# A nanobody against a MEDS domain-containing protein

The starting design was a 122-residue nanobody, modelled with all three of its binding loops against a MEDS domain-containing protein.

Target sequence, possibly one domain of the protein: MNSTAEPIPFGRSMLREHRHVCAFFSSAVEEYDALLPFICDGINCGQRAYHVLPSQHREDHLNWLRNAGVDVEKTMKSRQLEVALPEDTYLKTGRFDKDAMLVLIRDALKAGAGLGFPLTRMIAHAEMAVDDWKSGIEWAEYEMRLNSVLPNYDDPVICTFDVNLLTAPHAVDILRTHPMVIIGGVLIENSFFTSPQDFIREVRSRTGPSQSYRA

Starting nanobody: QVQLVESGGGLVQPGGSLRLSCAASGFTLEIERAGWYRQAPGKQRELVARFTVTGSTRYADSVKGRFTISGDNAKNTVYLQMNSLKPEDTAVYYCNARVDSDDPSVDPQEYWGQGTQVTVSS

Co-folded model of the target and the binder:
Amino acid sequence: MNSTAEPIPFGRSMLREHRHVCAFFSSAVEEYDALLPFICDGINCGQRAYHVLPSQHREDHLNWLRNAGVDVEKTMKSRQLEVALPEDTYLKTGRFDKDAMLVLIRDALKAGAGLGFPLTRMIAHAEMAVDDWKSGIEWAEYEMRLNSVLPNYDDPVICTFDVNLLTAPHAVDILRTHPMVIIGGVLIENSFFTSPQDFIREVRSRTGPSQSYRA
Amino acid sequence: QVQLVESGGGLVQPGGSLRLSCAASGFTLEIERAGWYRQAPGKQRELVARFTVTGSTRYADSVKGRFTISGDNAKNTVYLQMNSLKPEDTAVYYCNARVDSDDPSVDPQEYWGQGTQVTVSS
């Protein structure tokens, strides 16, 4: 099925050309208040919902969807809704596997089209990458590769971050690697987005003693 | 060797039609996105139309409703049907393809044709 890519509403904003989004939330209530309208709109117009989140959050996630009026049993049976567990894929070894995550994203988007859905709306919790984040370099390489792949697709990818698990430097780096941002439930085009090549060069230079403010 | 070869350009009067073709050869990787860009003298190259492997299409606002992109997998060819042509459509039109690999360590590759001239004048 061929479809024309239209801007996607998000609250009072639109996802247009750039559809790789970082979203910052401080609570489940904040997260679902912002995301449920977007999720429900996609399902109600015949699009696919693909969600990646840790297994301990799976049942609560499904309950949020049920309470918003999603027929979870029907949509999972038809594969319109799919919830993937990182433990079965890119966290199989207990560590973030950037190559496995890239494969997961590409495969999920292509599978949606193969099933006949005109668009997949992907939402992924990124909290599982926090421990591997401390090195910085593998995260930067992952984001560089993802930003080079996603322009081949019109499918939106929202990476969510629990701000309670971030330091301020992490939040700034997340902002600098995503062309779109959600803060306070508001989607905007992110002017702080940095070319992936410049960003990875900067991250690589951080290993010297002259890279920090005086302690 | 990877090649994209455009054809079908030419001179046409306003209101006329042209069909551009882009024949792709030598690709060993899956084409994930294919389309057409154009560049008028003194202007930057701009997207005209493209489609993705998932079947999604996008058109520049200036051509919506007048241009149609399509593909023929059997011929490994991408087409641009251009109807209701206007003088402002005058440009060199370039075919573009992006390929990607199942191997996540291989970066996506982007290829361009050499271009075909479209001139719309009375």
């Amino acid at each position: 099925m061929n479809s024309t890519a239209e801007p996607i509403p998000f609250g009072r904003s639109m996802l247009r050309e750039h559809r790789h989004v970082c979203a910052f939330f401080s609570s489940a209530v904040e997260e679902y208040d912002a995301l449920l309208p977007f999720i429900c709109d996609g399902i109600n117009c015949g699009q696919r919902a693909y969600h990646v989140l840790p297994s301990q959050h799976r049942e609560d996630h499904l309950n949020w969807l049920r309470n918003a009026g999603v027929d979870v049993e029907k949509t999972m049976k038809s594969r319109q809704l799919e919830v993937a567990l990182p433990e079965d894929t890119y966290l199989k070894t207990g560590r973030f596997d950037k190559d496995a995550m890239l494969v997961l994203i590409r495969d999920a988007l292509k599978a949606g089209a193969g099933l006949g859905f005109p668009l997949t709306r992907m939402i992924a919790h990124a909290e599982m990458a926090v421990d591997d984040w401390k090195s910085g370099i593998e995260w930067a390489e992952y984001e560089m590769r993802l930003n080079s792949v996603l322009p081949n697709y019109d499918d939106p990818v929202i990476c969510t971050f629990d701000v309670n698990l971030l330091t301020a430097p992490h939040a700034v780096d997340i902002l600098r690697t995503h062309p779109m941002v959600i803060i306070g439930g508001v989607l905007i085009e992110n002017s702080f987005f940095t070319s992936p090549q410049d960003f990875i060069r900067e991250v690589r230079s951080r290993t010297g003693p002259s890279q920090s403010y005086r302690a | 060797q990877v090649q994209l070869v455009e054809s079908g350009g030419g001179l046409v009067q306003p209101g006329g039609s042209l069909r551009l073709s882009c024949a792709a050869s030598g690709f060993t990787l899956e084409i994930e996105r294919a389309g057409w860009y154009r560049q008028a003298p003194g202007k930057q190259r701009e997207l005209v139309a493209r489609f993705t492997v998932t079947g999604s299409t996008r058109y520049a606002d200036s051509v919506k409703g007048r241009f149609t992109i399509s593909g023929d997998n059997a011929k490994n060819t991408v087409y641009l049907q251009m109807n209701s042509l206007k003088p402002e459509d005058t440009a060199v039109y370039y075919c573009n393809a992006r390929v990607d690999s199942d191997d996540p360590s291989v970066d996506p590759q982007e290829y361009w044709g050499q271009g075909t001239q479209v001139t719309v004048s009375s």

Residues are numbered sequentially along each chain, not by an antibody scheme. The binder's CDR1 and CDR3 set acidic side chains against Arg106, Lys110 and Arg145 on the target's helices, while CDR2 lay along target Tyr153, Asp154 and the N-terminus. All three loops met at target Asn152.

Every structure and binding change described here was predicted computationally, and none was observed experimentally. Each mutant was made from the running best and compared with it; mutated residues always belong to the binder.

## The N-terminal edge and the center around Asn152

The first mutant had leucine in place of Thr57, a CDR2 residue whose backbone hydrogen-bonded with target Ser3 and Ala5. Predicted binding was unchanged, and the starting design stayed. Leucine packed against target Asn2 and Ser3, perhaps compensating for the lost bonds.

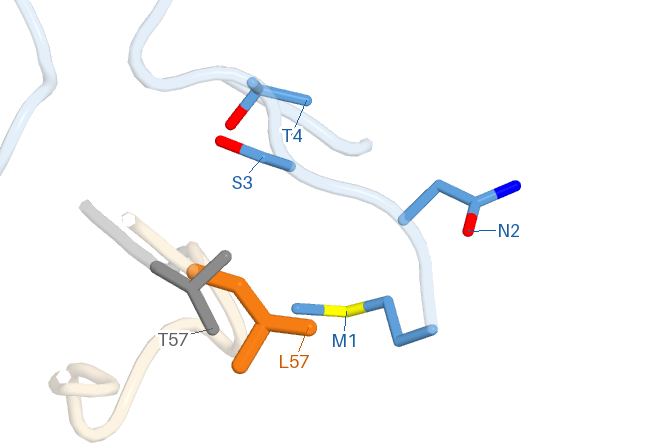
Leucine in place of Thr57 near target Asn2 and Ser3, with the old side chain gray, the new one orange and target residues blue. These views use one predicted model apiece and draw its polar contacts as dashes; some don't hold up in repeat predictions, and the text doesn't count them.

Next came tyrosine in place of Arg33 and isoleucine in place of Arg98. Both arginines touched target Asn152, and they hydrogen-bonded to the target backbone at Pro151 and Ser148, respectively. The predicted effect was strongly negative. No reliable pose emerged, possibly because neither replacement could reproduce arginine's long reach and hydrogen bonding.

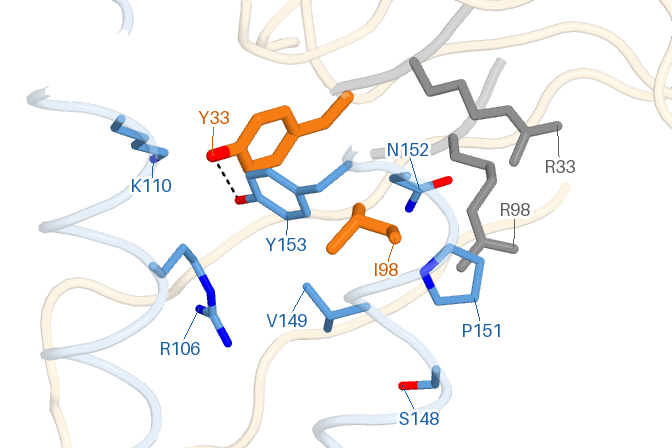
Tyrosine in place of Arg33 and isoleucine in place of Arg98, with target Ser148, Pro151 and Asn152.

Isoleucine in place of Val106 altered a CDR3 residue whose backbone bonded to target Arg145. The mutant ranked about level and was not kept. The bond persisted, as suits a main-chain contact.

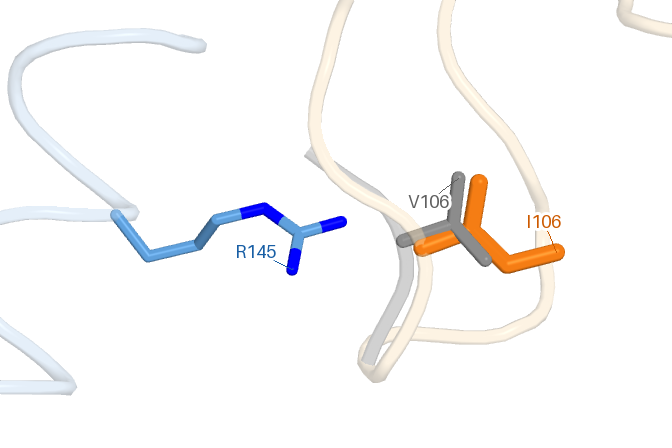
Isoleucine in place of Val106, beside target Arg145.

Methionine in place of Thr54 was paired with tyrosine in place of Ser56. The threonine rested on target Ala113 and Tyr153, and the serine hydrogen-bonded to target Asp154. This was a far poorer predicted binder. Its placement was uncertain, though larger side chains may have crowded CDR2.

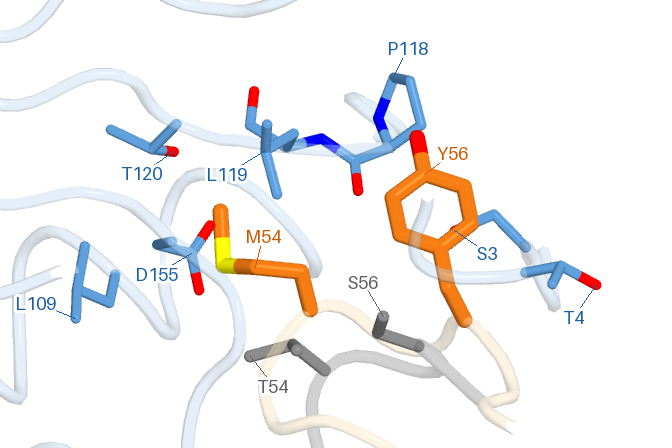
Methionine in place of Thr54 and tyrosine in place of Ser56, overlaid on the earlier pose near target Leu109, Pro118 and Asp155.

## The Arg106 helix and the neighboring CDR2 contacts

Glycine in place of Ser101 removed a side chain where the backbone bonded to target Arg106. Predicted binding was essentially unchanged, so serine stayed. Glycine made the same bond, suggesting that the hydroxyl was dispensable.

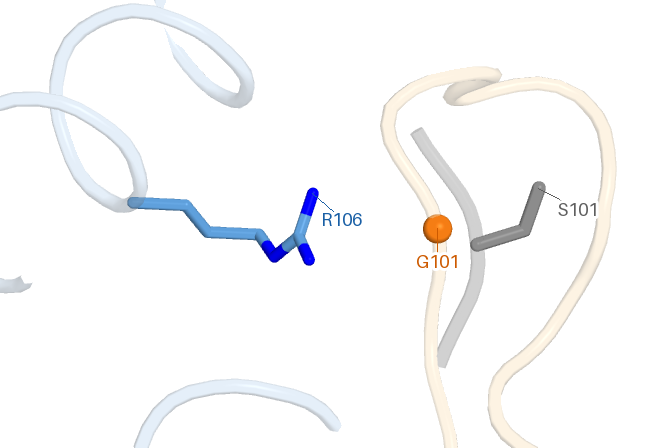
Glycine in place of Ser101, beside target Arg106.

Another mutant combined glutamine in place of Thr54, asparagine in place of Asp100 and alanine in place of Ser101. Thr54 lay against target Ala113 and Tyr153, while the other two held target Arg106 by a salt bridge and a backbone bond. A large predicted loss followed. Without a dependable pose, the cause could not be assigned.

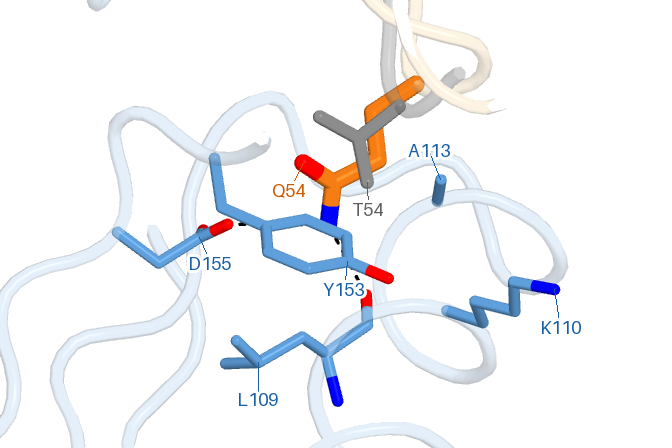
Glutamine in place of Thr54, with target Ala113 and Tyr153.

Leucine in place of Thr57 returned, alongside alanine in place of Val53 and glutamate in place of Asp107. Thr57 bonded to the target's N-terminal backbone, Val53 packed against target Lys110 and Tyr153, and Asp107 formed a salt bridge with target Arg145. Predicted binding was improved, and this became the running best. Ala53 gained a backbone-to-backbone hydrogen bond with target Asn152, Leu57 lay against target Ser3, and Glu107 only grazed the target. A smaller residue at 53 may have let the main chain approach, although no mutant isolated that change.

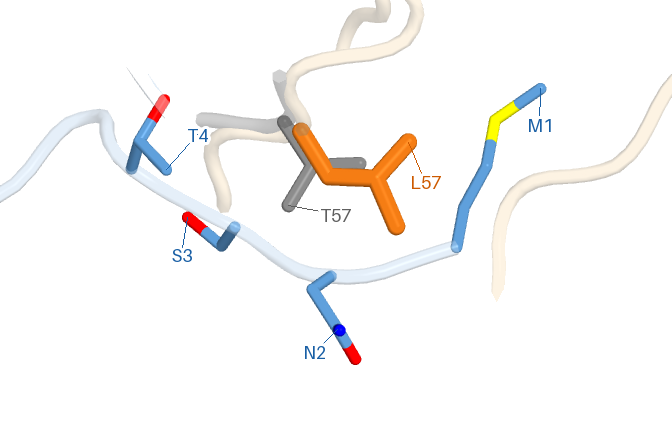
Leucine in place of Thr57, near target Asn2 and Ser3.

Tryptophan in place of Asp100 followed, at a residue now bridging target Arg106 and Arg145. The mutant ranked far lower. The model could not settle on a pose; a bulky ring probably fitted badly between the arginines, besides removing the charge.

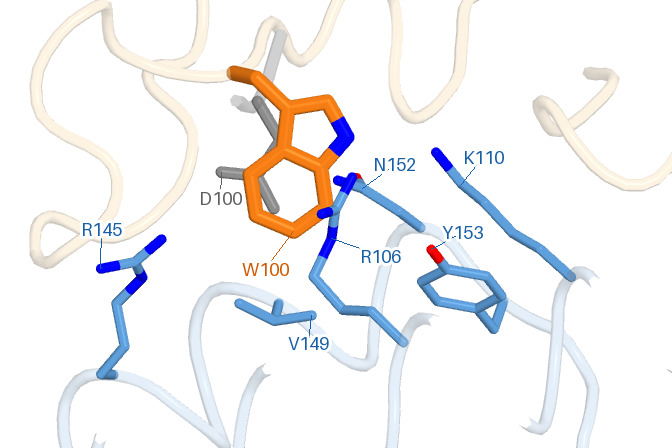
Tryptophan in place of Asp100, overlaid on the earlier pose near target Arg106, Arg145 and Asn152.

Isoleucine in place of Leu57, which touched target Ser3, came with threonine in place of Ser101, whose backbone bonded to target Arg106. The predicted effect was negative. Ile57 recovered the N-terminal backbone bonds and Thr101 kept its own, but binder Arg98 and Pro108 lost packing against target Pro151 and Val149. Gains at the edge may not have offset looser central packing.

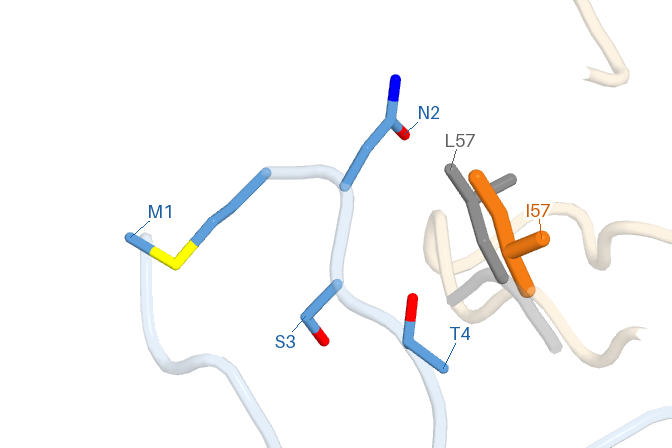
Isoleucine in place of Leu57, near target Asn2 and Ser3.

The next mutant carried lysine in place of Leu57, threonine in place of Asp100 and glutamate in place of Asp102. The leucine touched target Ser3, both aspartates paired with target Arg106, and Asp100 also reached target Arg145. Predicted binding was reduced. Lys57 made only glancing contact, Thr100 hydrogen-bonded to Arg106, and Glu102 had no stable partner. Losing both acids' salt bridges and the bond between binder Ala53 and target Asn152 plausibly contributed.

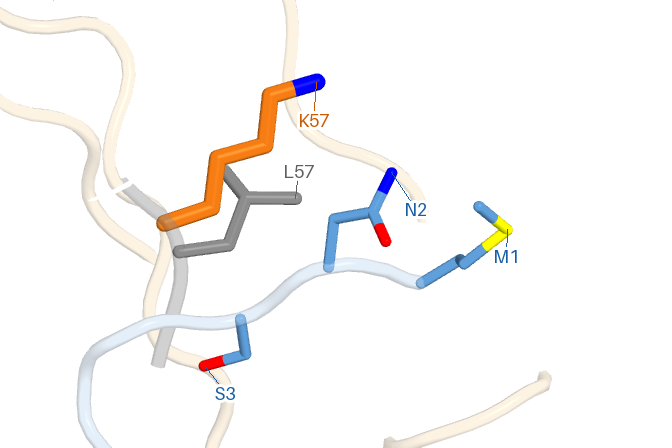
Lysine in place of Leu57, near target Asn2 and Ser3.

## The CDR3 loop along the helical face

Tyrosine in place of Pro104 was combined with tryptophan in place of Val106. Both original backbones bonded to target Arg145, and the proline packed against target Asp99 and Val103. The result was a poorer predicted binder. Trp106 found new packing on target Glu141, Met144, Arg145 and Ile200, but Tyr104 had no lasting contact, and binder Glu32 and Ser101 released target Arg106. The loop seemed to have shifted at the expense of its original hold.

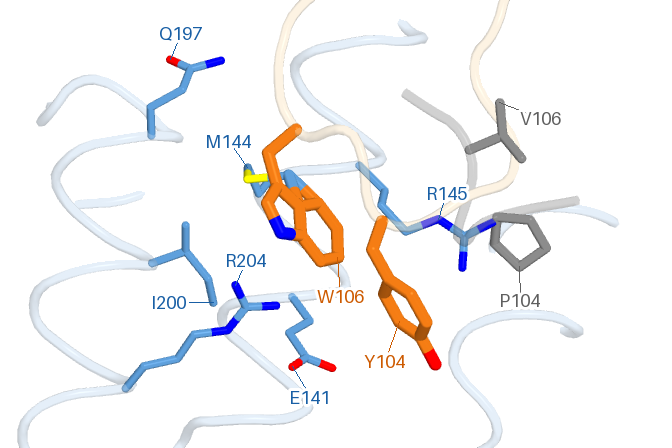
Tyrosine in place of Pro104 and tryptophan in place of Val106, near target Met144, Arg145 and Ile200, with the old binder overlaid on the new pose.

Valine in place of Thr54 and glutamate in place of Pro104 changed the residues lying on target Ala113 and Tyr153 and on target Asp99 and Val103, respectively. Predicted binding was sharply reduced. No trustworthy pose was found, but the missing hydroxyl, the lost proline rigidity or an acid near target Asp99 could each have mattered.

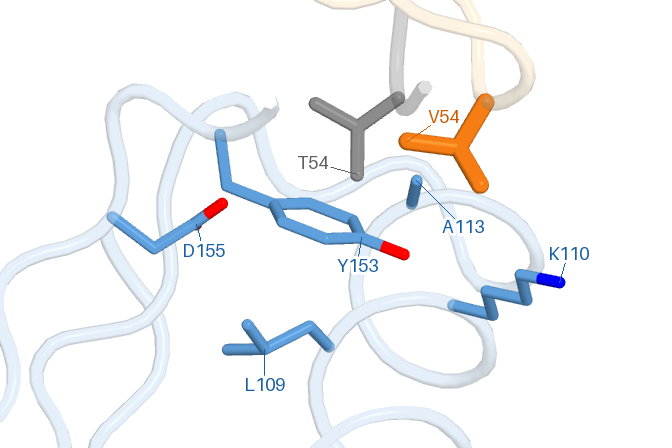
Valine in place of Thr54, with target Ala113 and Tyr153.

Threonine in place of Val99 added a hydroxyl to a CDR3 residue with no steady target contact. There was a predicted gain, and the mutant became the running best. The backbone of Thr99 now bonded to target Asn152, and binder Ala53 packed against that same residue. The benefit was probably indirect, through loop shape.

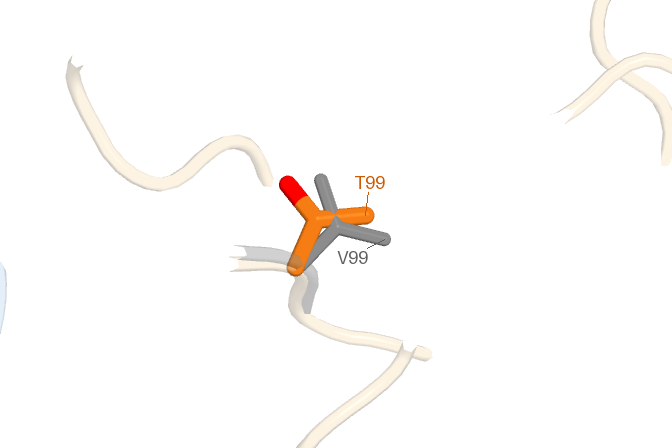
Threonine in place of Val99, with no target residue close enough to be drawn.

Asparagine in place of Ser101, which by now only brushed target Arg106, accompanied glycine in place of Pro104, which packed against target Asp99, Leu102 and Val103. This mutant ranked lower. Asn101 remained marginal, Gly104 lost contact, and binder Glu32 and Asp102 lost their salt bridges to Arg106. Glycine's flexibility may have loosened the loop.

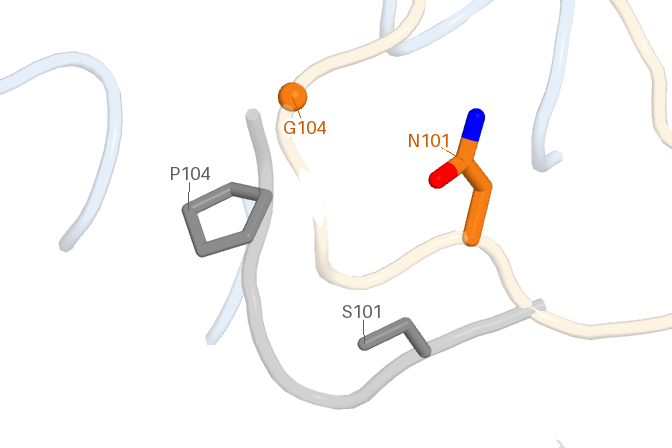
Asparagine in place of Ser101 and glycine in place of Pro104, with the old binder overlaid on the new pose and no target residue near enough to show.

## The Asn152 to Asp154 segment and its charged surroundings

Valine in place of Ala53 was tried with isoleucine in place of Leu57. The alanine held target Asn152 and Tyr153, and the leucine's backbone bonded to target Ser3. The outcome was a predicted loss. Although Ile57 bonded to target Ser3 and Ala5, the backbone bonds from positions 53 and 99 to Asn152 disappeared. This fitted a preference for a small residue at 53, though isoleucine at 57 had also featured in an earlier loss.

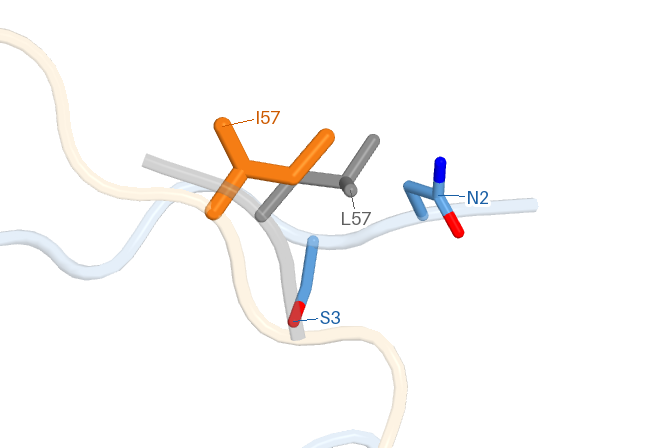
Isoleucine in place of Leu57, beside target Asn2 and Ser3.

Tyrosine in place of Ser56, glutamate in place of Asp102 and glutamine in place of Glu107 came together. Ser56 hydrogen-bonded to target Thr4 and Asp154, Asp102 paired with target Arg106, and Glu107 skimmed target Met144 and Arg145. The predicted effect was strongly negative. None of the replacements made firm contact, and binder Thr52 came away from target Asn152 and Tyr153. Tyrosine was probably too large for serine's niche, while the longer acid again missed Arg106.

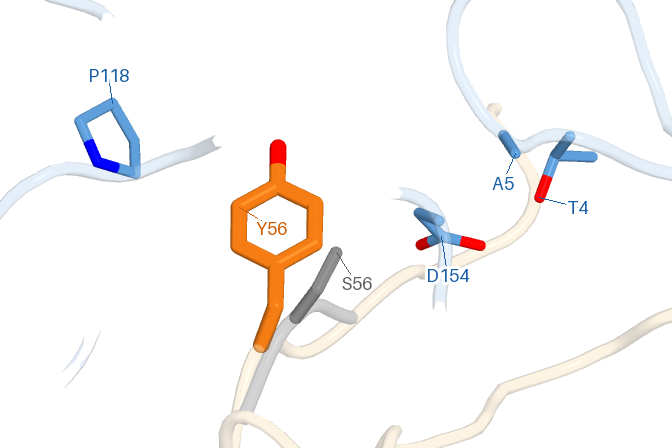
Tyrosine in place of Ser56, with target Thr4, Pro118 and Asp154.

A further mutant had isoleucine in place of Glu32, histidine in place of Arg98 and asparagine in place of Asp100. Both acids paired with target Arg106, Glu32 also with target Lys110, and Arg98 touched target Ser148, Pro151 and Asn152. It ranked far lower. Ile32 and His98 retained contact only with Asn152, Asn100 made none consistently, and binder Asp102 also lost Arg106. The basic helix was left short of acidic partners, a likely part of the cost.

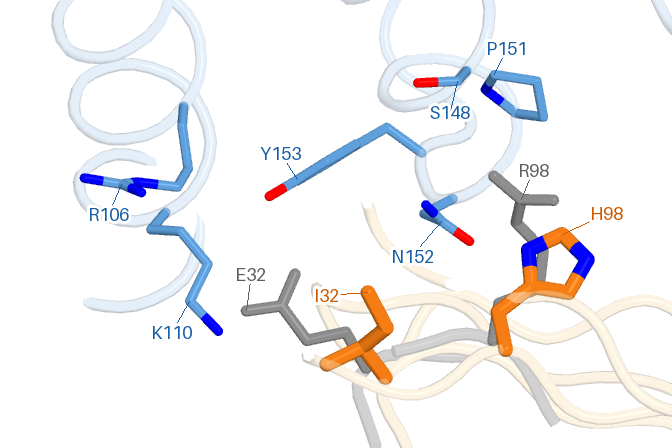
Isoleucine in place of Glu32 and histidine in place of Arg98, with target Arg106, Lys110, Ser148 and Asn152.

Glycine in place of Asp100, the partner of target Arg106, was joined by asparagine in place of Asp103, which had no regular contact. The predicted effect was positive, making this the running best. Gly100 barely reached the target and Asn103 stayed clear, while binder Glu32 gained a hydrogen bond to target Asn152. These contacts hardly explained the gain. With binder Glu32 and Asp102 still holding Arg106, less crowding or less repulsion among the loop's acids may have helped.

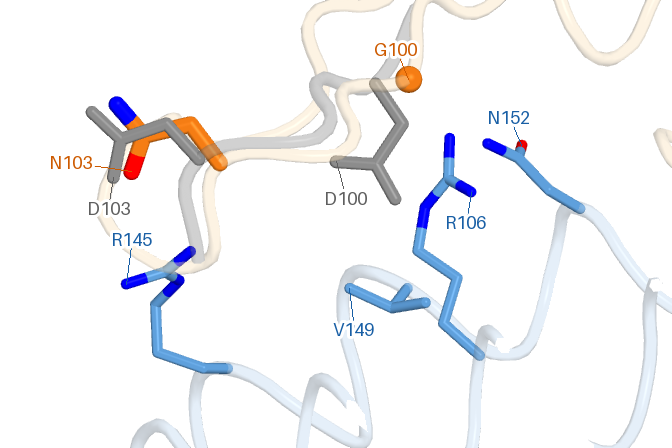
Glycine in place of Asp100 and asparagine in place of Asp103, with target Arg106, Arg145 and Asn152.

## The interface as a whole

That mutant was the overall best, a far better predicted binder than the start, with a confidently modelled interface. It carried Ala53, Leu57, Thr99, Gly100, Asn103 and Glu107.

Final nanobody: QVQLVESGGGLVQPGGSLRLSCAASGFTLEIERAGWYRQAPGKQRELVARFTATGSLRYADSVKGRFTISGDNAKNTVYLQMNSLKPEDTAVYYCNARTGSDNPSVEPQEYWGQGTQVTVSS

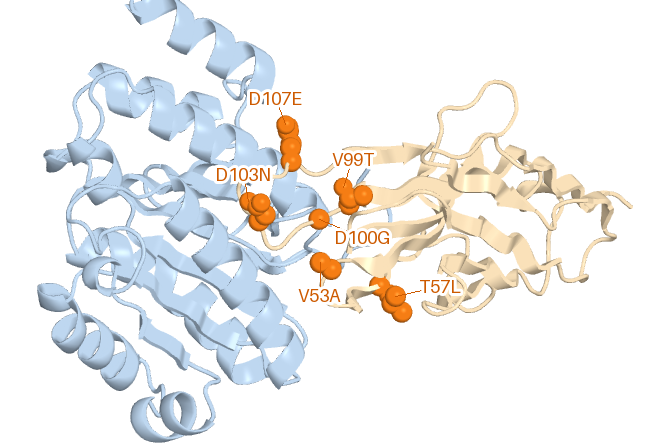
The final complex, with the target pale blue, the binder pale orange and side chains that differ from the start as orange spheres.

The predictions favored a close fit around target Asn152, with a small residue at binder position 53, threonine at 99 and arginines at 33 and 98. They favored acids at binder positions 30, 32 and 102 facing target Lys110 and Arg106, and binder Arg50, Ser56 and Arg58 around target Asp154. Compact Thr54 and rigid Pro104 appeared worth keeping, since every mutant replacing either ranked lower, though always with other mutations present.

The predictions disfavored bulk at binder position 100 and, less certainly, at 56, as well as a longer acid at 102. Extra contacts at the target's N-terminus or near its Met144 did not make up for a weakened hold on the central helices.